The starting design is a 125-residue nanobody directed against a plasmid stabilization protein from Sphingobacteriaceae. It has no well-defined position on that target in the model. All structures and outcomes described here are computed predictions, plausible but untested by experiment.

Target sequence: MEFEIIWTKKALTTFNDRIEYLQIHFNEKEIFHFTQRVSKTLNTIKYNPLIFRKSQILNNVYNGLIIKQVSVIYRVKDDSNLIELLAFIDNRQKPNKRLS

Starting design: QVQLVESGGGSVQAGGSLRLSCAASGKLSRLLTFGWFRQAPGKEREGVAALAWLMDEDYYADSVKGRFTVSLDNAKNTVYLQMNSLKPEDTALYYCAASKRPQRGLLEEEAFAYWGQGTQVTVSA

This is the structural model for those sequences.
């Protein structure tokens, strides 16, 4: 069964944030290598959506490792054969306490 | 800045083949989606083929499925359109398009931010 990947606005925004970070600290070859790793991970998810670690909190949400420092969070919608990319996250991020 | 330059157009008899090329230059990192569009005289520009590189997917208009193939050479930042079994109705000015965003549904002009000047394809009966 073939799944279709769709990008949410948050996934687009956080992906662009990761690219901008890499532009500041790395060269074009390293940015290209990162996008190749993203492509490889998305293809893995497309054909084996349940292969990565499942969220303990959110239903049908998974954490797809791209590189040590970056993961993609995605939701599998079996009944519509869709995979929603929810966000790209920094695996080393430190939560700042927010008064909320 | 991204600049797109098409080449490979020309005249061919019906049943023939042509290969269009689109070279991207300038600051090229993060071009992630590519498309080919065409405009016949007196008609609106229409999407022909597209490639979403991050998702390893390609898309085609129904009128060209099985005859046209889009591909990408990432090392050269060059996208190609192989056009086989050409028909007179394929006569048009062909444009290359690109975007820095990974997007679905890529046969719509609104998906692309960068455009070439076009290369003419003429197919005689």

Residues are numbered sequentially along each chain, rather than by an antibody convention. Every mutation is in the binder, and each trial is made from and compared with the parent sequence, the best design up to that point.

## Trial 1: S29A

Variant S29A has a predicted target affinity similar to that of the parent sequence. The mutation removes a hydroxyl group from CDR1, but neither version settles on the target, so there are no reliable contacts to compare. The serine stays.

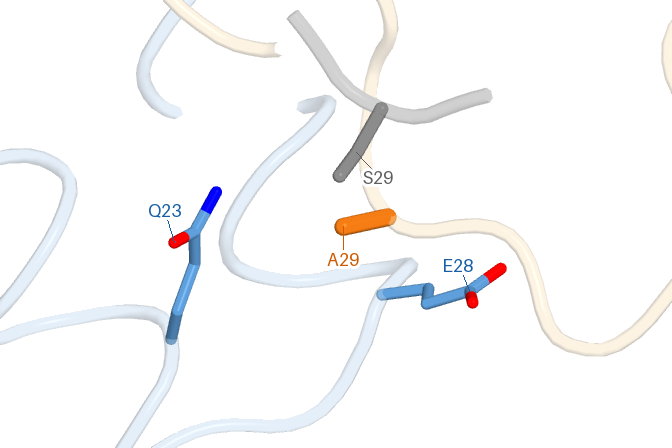
S29A near target Q23 and E28, with the old side chain in gray, the new one in orange and target residues in blue. Throughout, dashed lines are the polar contacts of just the one model drawn; some don't hold up in repeat predictions, and the text doesn't count them.

## Trial 2: S29A and R30S

With S29A and R30S, the binder appears in the model to bind the target more tightly. It now takes a definite position: A29 rests against target F32 and hydrogen bonds through its backbone to target T35, while S30 hydrogen bonds to target E28.

Since S29A alone makes little difference, R30S is needed for the gain, perhaps because a smaller side chain lets CDR1 approach the helix. Whether the alanine is also needed is untested. Both mutations enter the parent sequence.

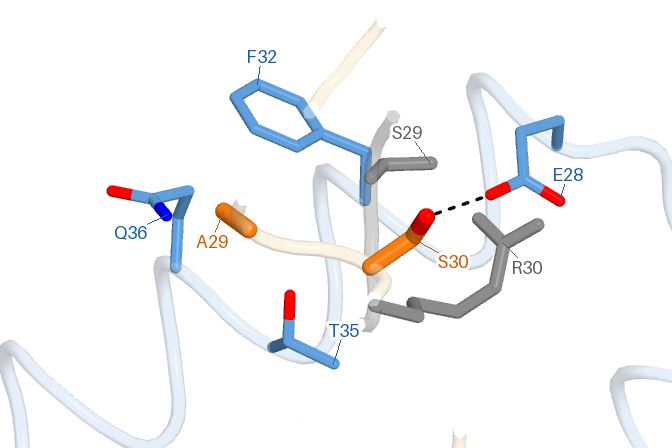
R30S and S29A beside target E28, F32, T35 and Q36, with the old binder laid onto the new pose.

## Trial 3: P102R

With P102R, this binder is predicted to grip the target worse. In the parent sequence, P102 of CDR3 lies against the ring of target F15; with arginine, the placement becomes uncertain. A long, charged side chain probably suits this nonpolar spot poorly, and the mutation is dropped.

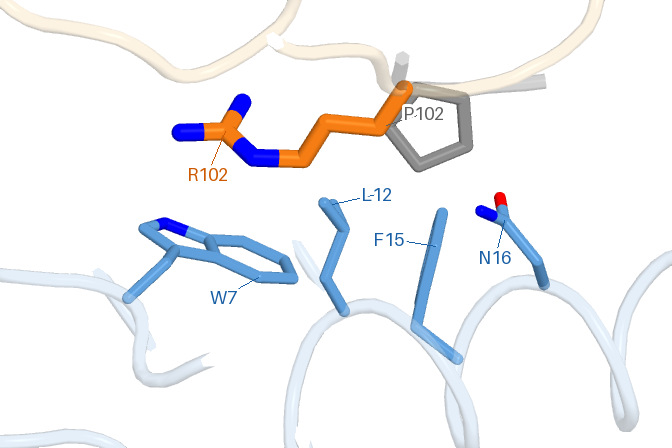
P102R with target W7, L12, F15 and N16.

## Trial 4: A29V, R101K and R104Y

Variant A29V/R101K/R104Y has about the same predicted affinity as the parent sequence. V29 keeps the contact with target F32 and reaches target E28, but loses the backbone bond to target T35. R101 forms a salt bridge with target E20, whereas K101 only grazes target N16. Y104, like the arginine, leans on target W7 and bonds to its backbone.

Elsewhere, binder W53 and L54 gain contacts with target T35 and W7, respectively, and binder S30 loses its hydrogen bond. Gains and losses may cancel. The parent sequence is unchanged.

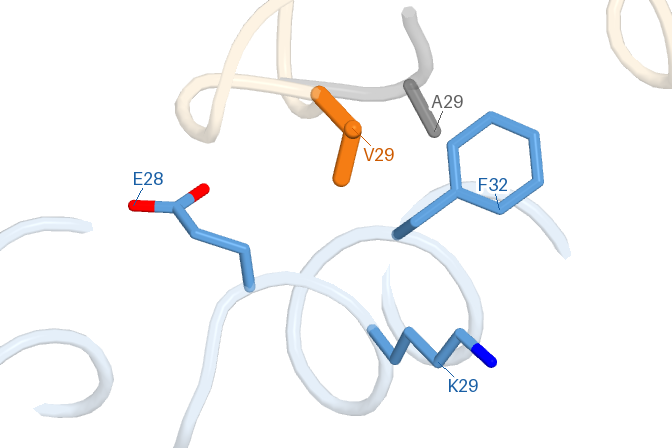
A29V near target E28, K29 and F32, with the old binder laid onto the new pose.

## Trial 5: R101A

With R101A, the binder is predicted to bind the target far less tightly. Alanine cannot form the salt bridge with target E20, and the complex loses its defined arrangement. The lysine variant in trial 4 also lacks that bridge yet holds up, so side-chain length or positive charge may matter beyond the ion pair itself. R101 is retained.

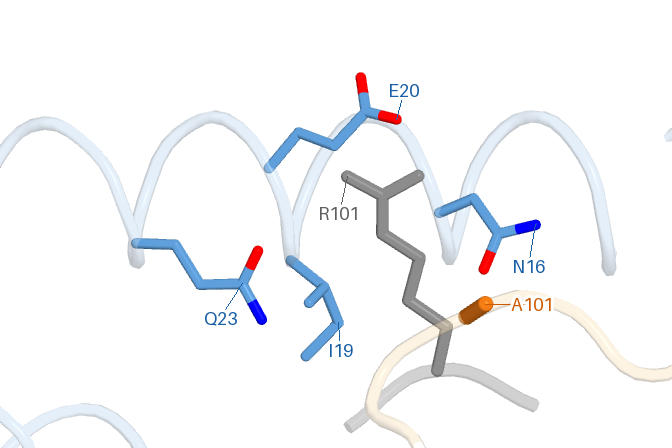
R101A beside target N16, I19, E20 and Q23, with the variant laid onto the earlier design's pose.

## Trial 6: A29G, L54D and R104Y

With A29G, L54D and R104Y, this binder is expected to grip the target far worse, and the model cannot place it reliably. Glycine removes the methyl group facing target F32, while aspartate puts a charge where L54 of CDR2 nestles against target F15, V38 and S39. R104Y is tolerated in trial 4, making the other mutations likelier causes, though neither is isolated. None is kept.

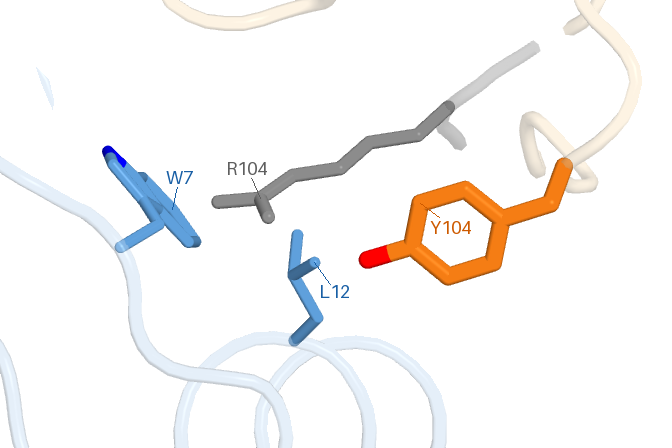
R104Y near target W7 and L12, with the variant laid onto the earlier design's pose.

## Trial 7: M55L and K100R

Variant M55L/K100R is similar to the parent sequence in predicted affinity. Leucine preserves the methionine's nonpolar contact with target W7 and extends it to target L12. Arginine preserves the lysine's salt bridge with target E28 and also lies along target Q23. These conservative changes add contacts without an evident benefit, so neither is carried forward.

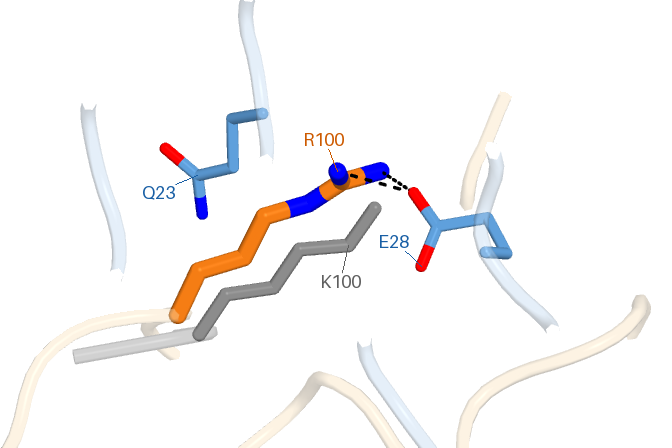
K100R with target Q23 and E28.

## Trial 8: L54W

With L54W, the binder appears to bind the target much less tightly in the prediction. The leucine's fit against target F15, V38 and S39 gives way to an unresolved complex. Tryptophan is also hydrophobic, so its bulky, rigid ring is the likely problem. The leucine stays.

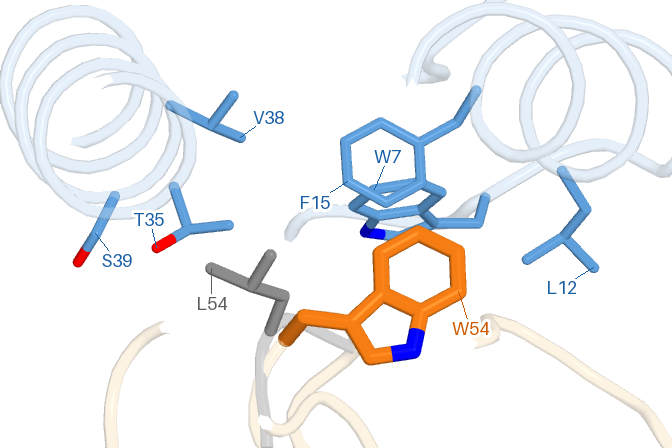
L54W among target W7, L12, F15, T35, V38 and S39, with the variant laid onto the earlier design's pose.

## Trial 9: L54Q

With L54Q, this binder is predicted to grip the target far worse, again without a settled position. Glutamine is close to leucine in size, but its amide needs hydrogen-bond partners that the side chains of target F15 and V38 cannot supply. Together with trial 8, this suggests that both shape and nonpolar character count here. The mutation is discarded.

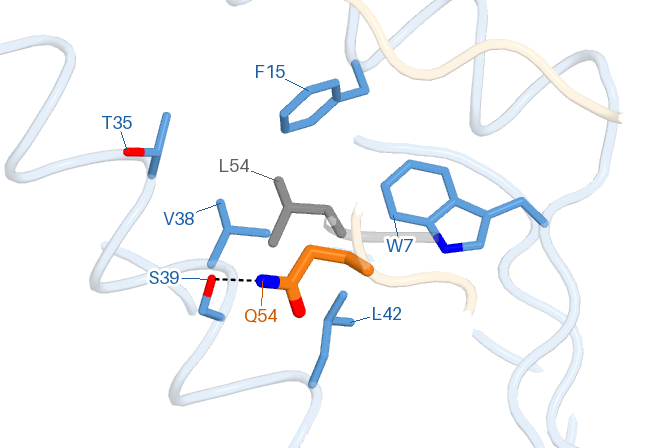
L54Q among target W7, F15, T35, V38, S39 and L42.

## Trial 10: L32F, L54V and R104K

Variant L32F/L54V/R104K has lower predicted affinity than the parent sequence, and its placement is uncertain. Phenylalanine adds bulk where binder L32 meets target F15 and T35. Valine shortens the reach of position 54, and lysine removes the guanidinium group from the residue contacting target W7. Any of these could contribute, and all are set aside.

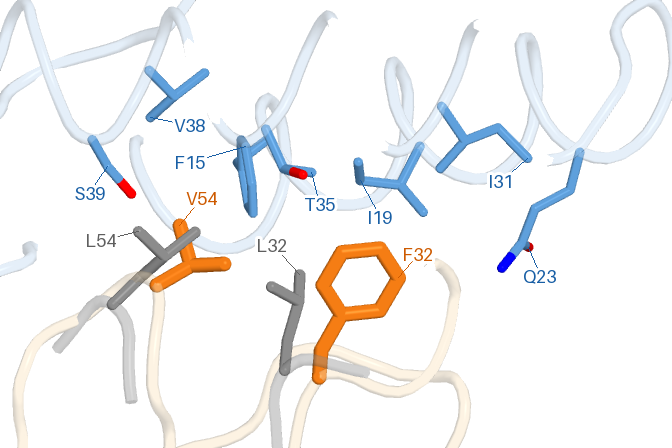
L54V and L32F with target F15, I19, T35, V38 and S39.

## Trial 11: A29R, L32Y and R104Y

With A29R, L32Y and R104Y, the binder is modelled as binding far less tightly, and no clear binding mode remains. Arginine replaces the small alanine against target F32, and tyrosine replaces the leucine against target F15 and T35. Because R104Y is tolerated in trial 4, crowding in CDR1 is a plausible explanation, although its two mutations cannot be separated. The parent sequence stands.

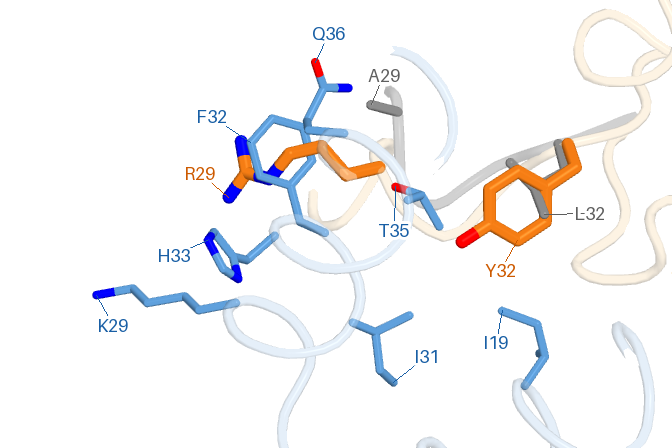
A29R and L32Y near target I19, I31, F32 and T35, with the variant laid onto the earlier design's pose.

## Trial 12: L54F, K100R and R104T

With L54F, K100R and R104T, this binder has a far worse predicted grip and no dependable position. K100R is tolerated in trial 7. Phenylalanine may crowd target F15 and V38, as tryptophan seems to, while threonine may be too short to reach target W7 as R104 does. The mutations are not kept.

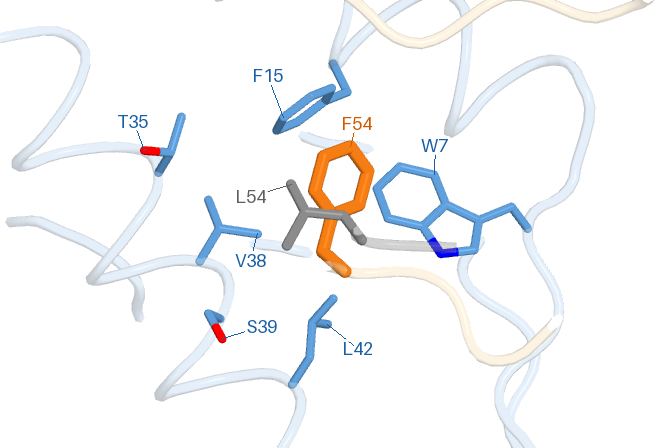
L54F among target W7, F15, T35, V38, S39 and L42.

## Trial 13: K27V, W53E and M55I

Variant K27V/W53E/M55I has far lower predicted affinity, and the model no longer resolves how it sits. Binder K27 has no consistent target contact in the parent sequence, whereas W53 rests on target S39 and M55 on target W7. Trading a broad ring for a charge, or a flexible chain for a branched one, could disturb CDR2, but the cause is not isolated. None is adopted.

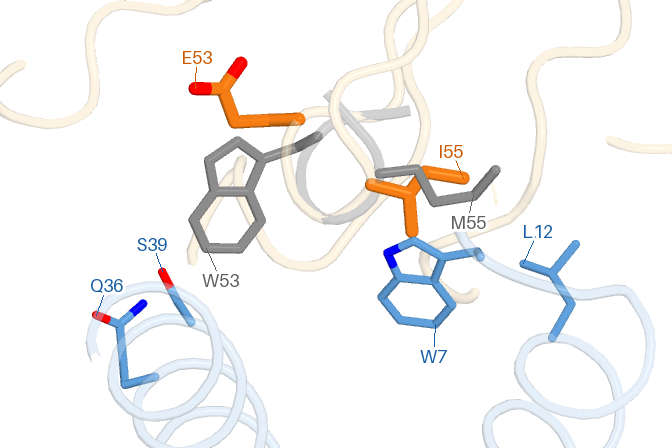
M55I and W53E near target W7, L12, Q36 and S39, with the variant laid onto the earlier design's pose.

## Trial 14: P102L

With P102L, the binder is predicted to bind the target far more tightly. Where proline touches only target F15, leucine fits against target W7, L12 and F15, and its backbone hydrogen bonds to target N16. Nearby, binder L32 gains contact with target I19, and binder K100 settles against target Q23, bonding to it through the backbone.

Leucine probably covers the hydrophobic patch more fully, without the charge that arginine brings in trial 3. It also supplies a backbone NH, which proline lacks. P102L joins the parent sequence.

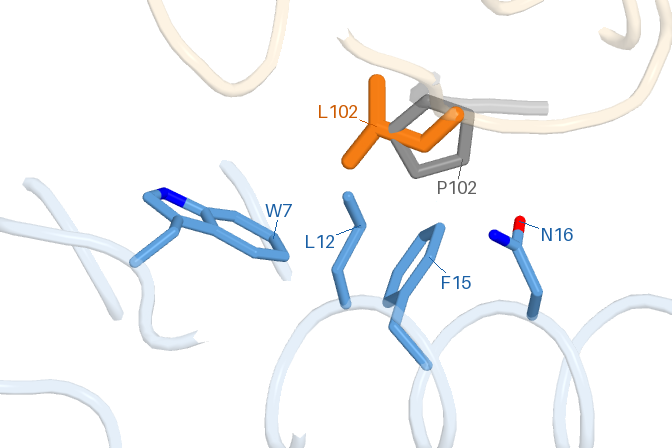
P102L with target W7, L12, F15 and N16.

## Trial 15: L28T, Q103T and A113D

With L28T, Q103T and A113D, this binder is predicted to grip the target better. Binder L28 has no lasting contact, but T28 bonds through its backbone to target E28. Neighboring A29 gains a backbone bond to the same glutamate and nestles against it and target I31. Meanwhile, binder S30 gives up its bond to target E28, and binder R104 no longer leans on target W7.

T103 loses the glutamine's faint contact with target L12, and position 113 makes no regular contact before or after. A better-seated CDR1 may explain the gain, but no single mutation can be credited. All three are carried forward.

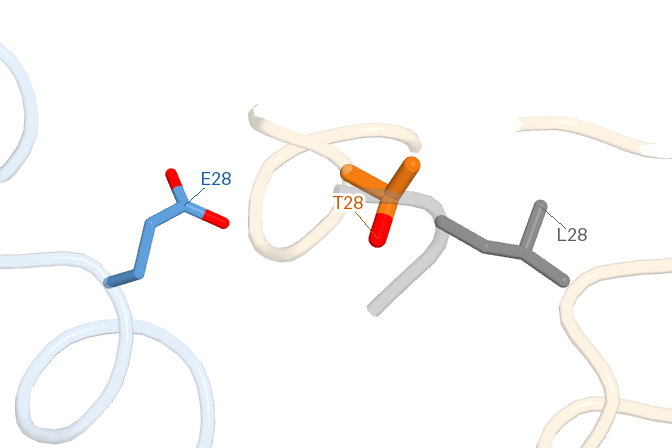
L28T beside target E28.

## Trial 16: S30T, W53Y and L54E

Variant S30T/W53Y/L54E has lower predicted affinity than the parent sequence. S30 hydrogen bonds to target Q23, which T30 merely brushes, and binder A29 loses contact with target I31. Y53 keeps the tryptophan's contact with target T35, reaches target F15 and V38, and hydrogen bonds to target T35 and S39.

E54 leaves target F15 and V38 for L42, forming hydrogen bonds with target W7 and S39, while binder D56 and E57 come close to the like-charged target E4. The new bonds apparently do not repay the lost contacts and charge repulsion. The variant is dropped.

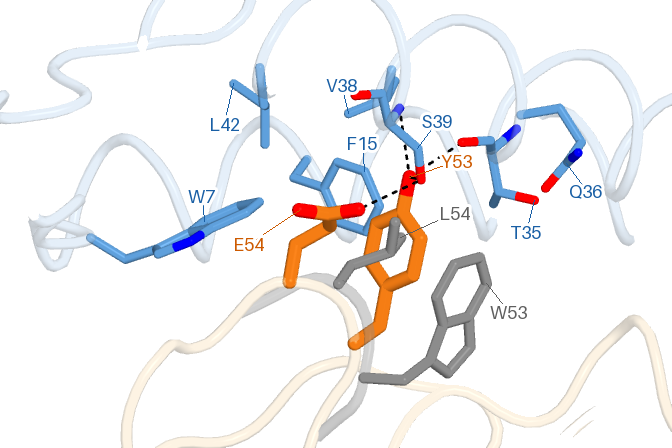
L54E and W53Y among target W7, F15, T35, V38, S39 and L42.

## Trial 17: E57K

With E57K, the binder appears in the model to bind the target just as tightly. The CDR2 glutamate has no persistent contact, whereas lysine forms a salt bridge with target E4. An ion pair at the edge of an interface competes with water, which may explain the lack of gain. E57 remains.

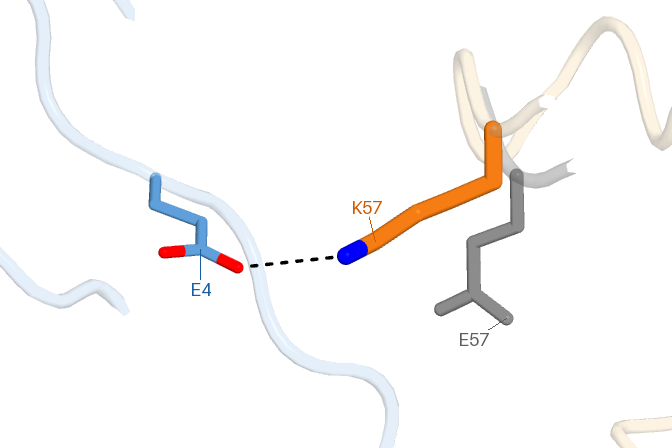
E57K beside target E4.

## Trial 18: T28D and L102G

With T28D and L102G, this binder is expected to grip the target far worse, and its position becomes indeterminate. Glycine removes the side chain covering target W7, L12 and F15, while aspartate puts a negative charge where T28 bonds to target E28. Both changes are plausible liabilities, and neither is kept.

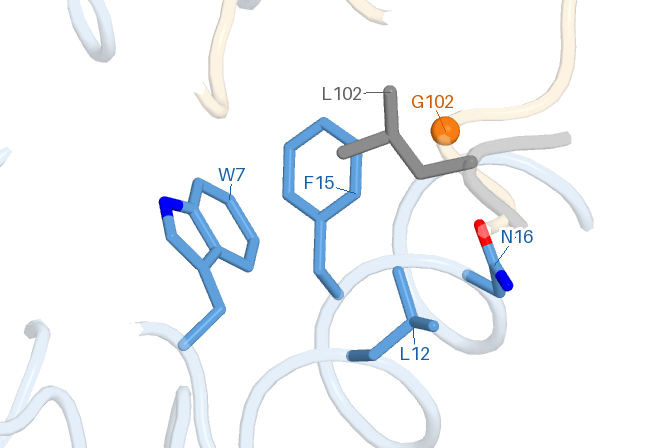
L102G with target W7, L12, F15 and N16.

## Trial 19: A29L, L54S and D56S

Variant A29L/L54S/D56S has far lower predicted affinity than the parent sequence. L29 still touches target E28 and F32, but loses the backbone bond to E28 and the contact with target I31. Binder S30 also parts from target Q23. S54 gives up the leucine's contacts and only skims target W7 and L42, while S56 loses a marginal contact with target K46.

Binder W53 gains contact with target F15 and V38, but this seems insufficient to offset the losses in both loops. The parent sequence is retained.

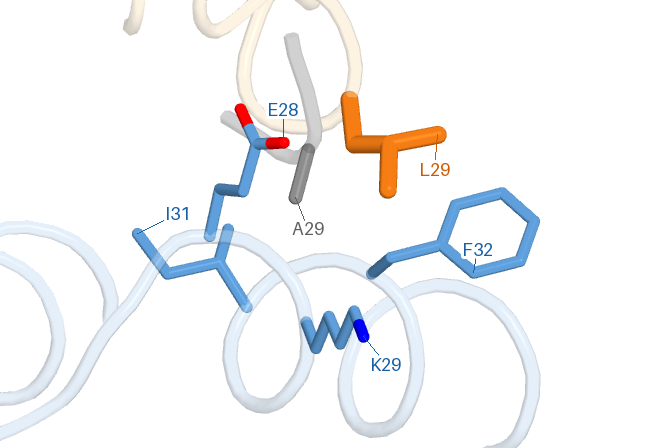
A29L near target E28, K29, I31 and F32.

## The resulting design

The best design comes from trial 15 and carries L28T, S29A, R30S, P102L, Q103T and A113D. Its predicted affinity is far higher than that of the starting design, and its interface is modelled with confidence.

Final sequence: QVQLVESGGGSVQAGGSLRLSCAASGKTASLLTFGWFRQAPGKEREGVAALAWLMDEDYYADSVKGRFTVSLDNAKNTVYLQMNSLKPEDTALYYCAASKRLTRGLLEEEAFDYWGQGTQVTVSA

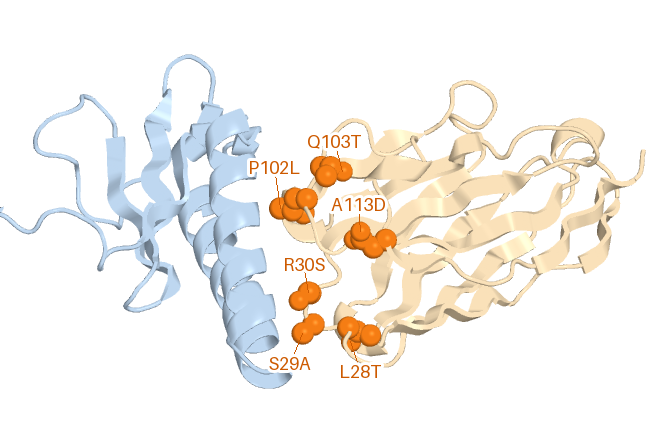
The whole final complex, with the target in pale blue, the binder in pale orange and the side chains that differ from the start as orange spheres.

## What this target wants

The predictions favor nonpolar side chains of moderate size around target F15, where binder L32, L54 and L102 converge. L102 also covers target W7 and L12 and brings the clearest single gain. L54 also meets target V38 and S39, and every variant replacing it fares worse, though only tryptophan and glutamine are tested alone. Binder W53 and M55 flank it, against target T35 and W7.

At the polar margin, the model favors a long, positive side chain at binder position 101, facing target E20. Binder K100 contacts target Q23, and R104 bonds to the backbone of target W7. In CDR1, it favors the small residues T28, A29 and S30, which bring the backbone to target E28 and the serine hydroxyl to target Q23.

The predictions argue against arginine at binder position 102, alanine at 101, and bulky or polar replacements at 54. Less certainly, they disfavor large residues at 29, aromatic rings at 32 and added negative charge near target E4 or E28. Extra hydrogen bonds and peripheral salt bridges do not by themselves ensure higher predicted affinity; a close fit over the hydrophobic patch appears to count for more.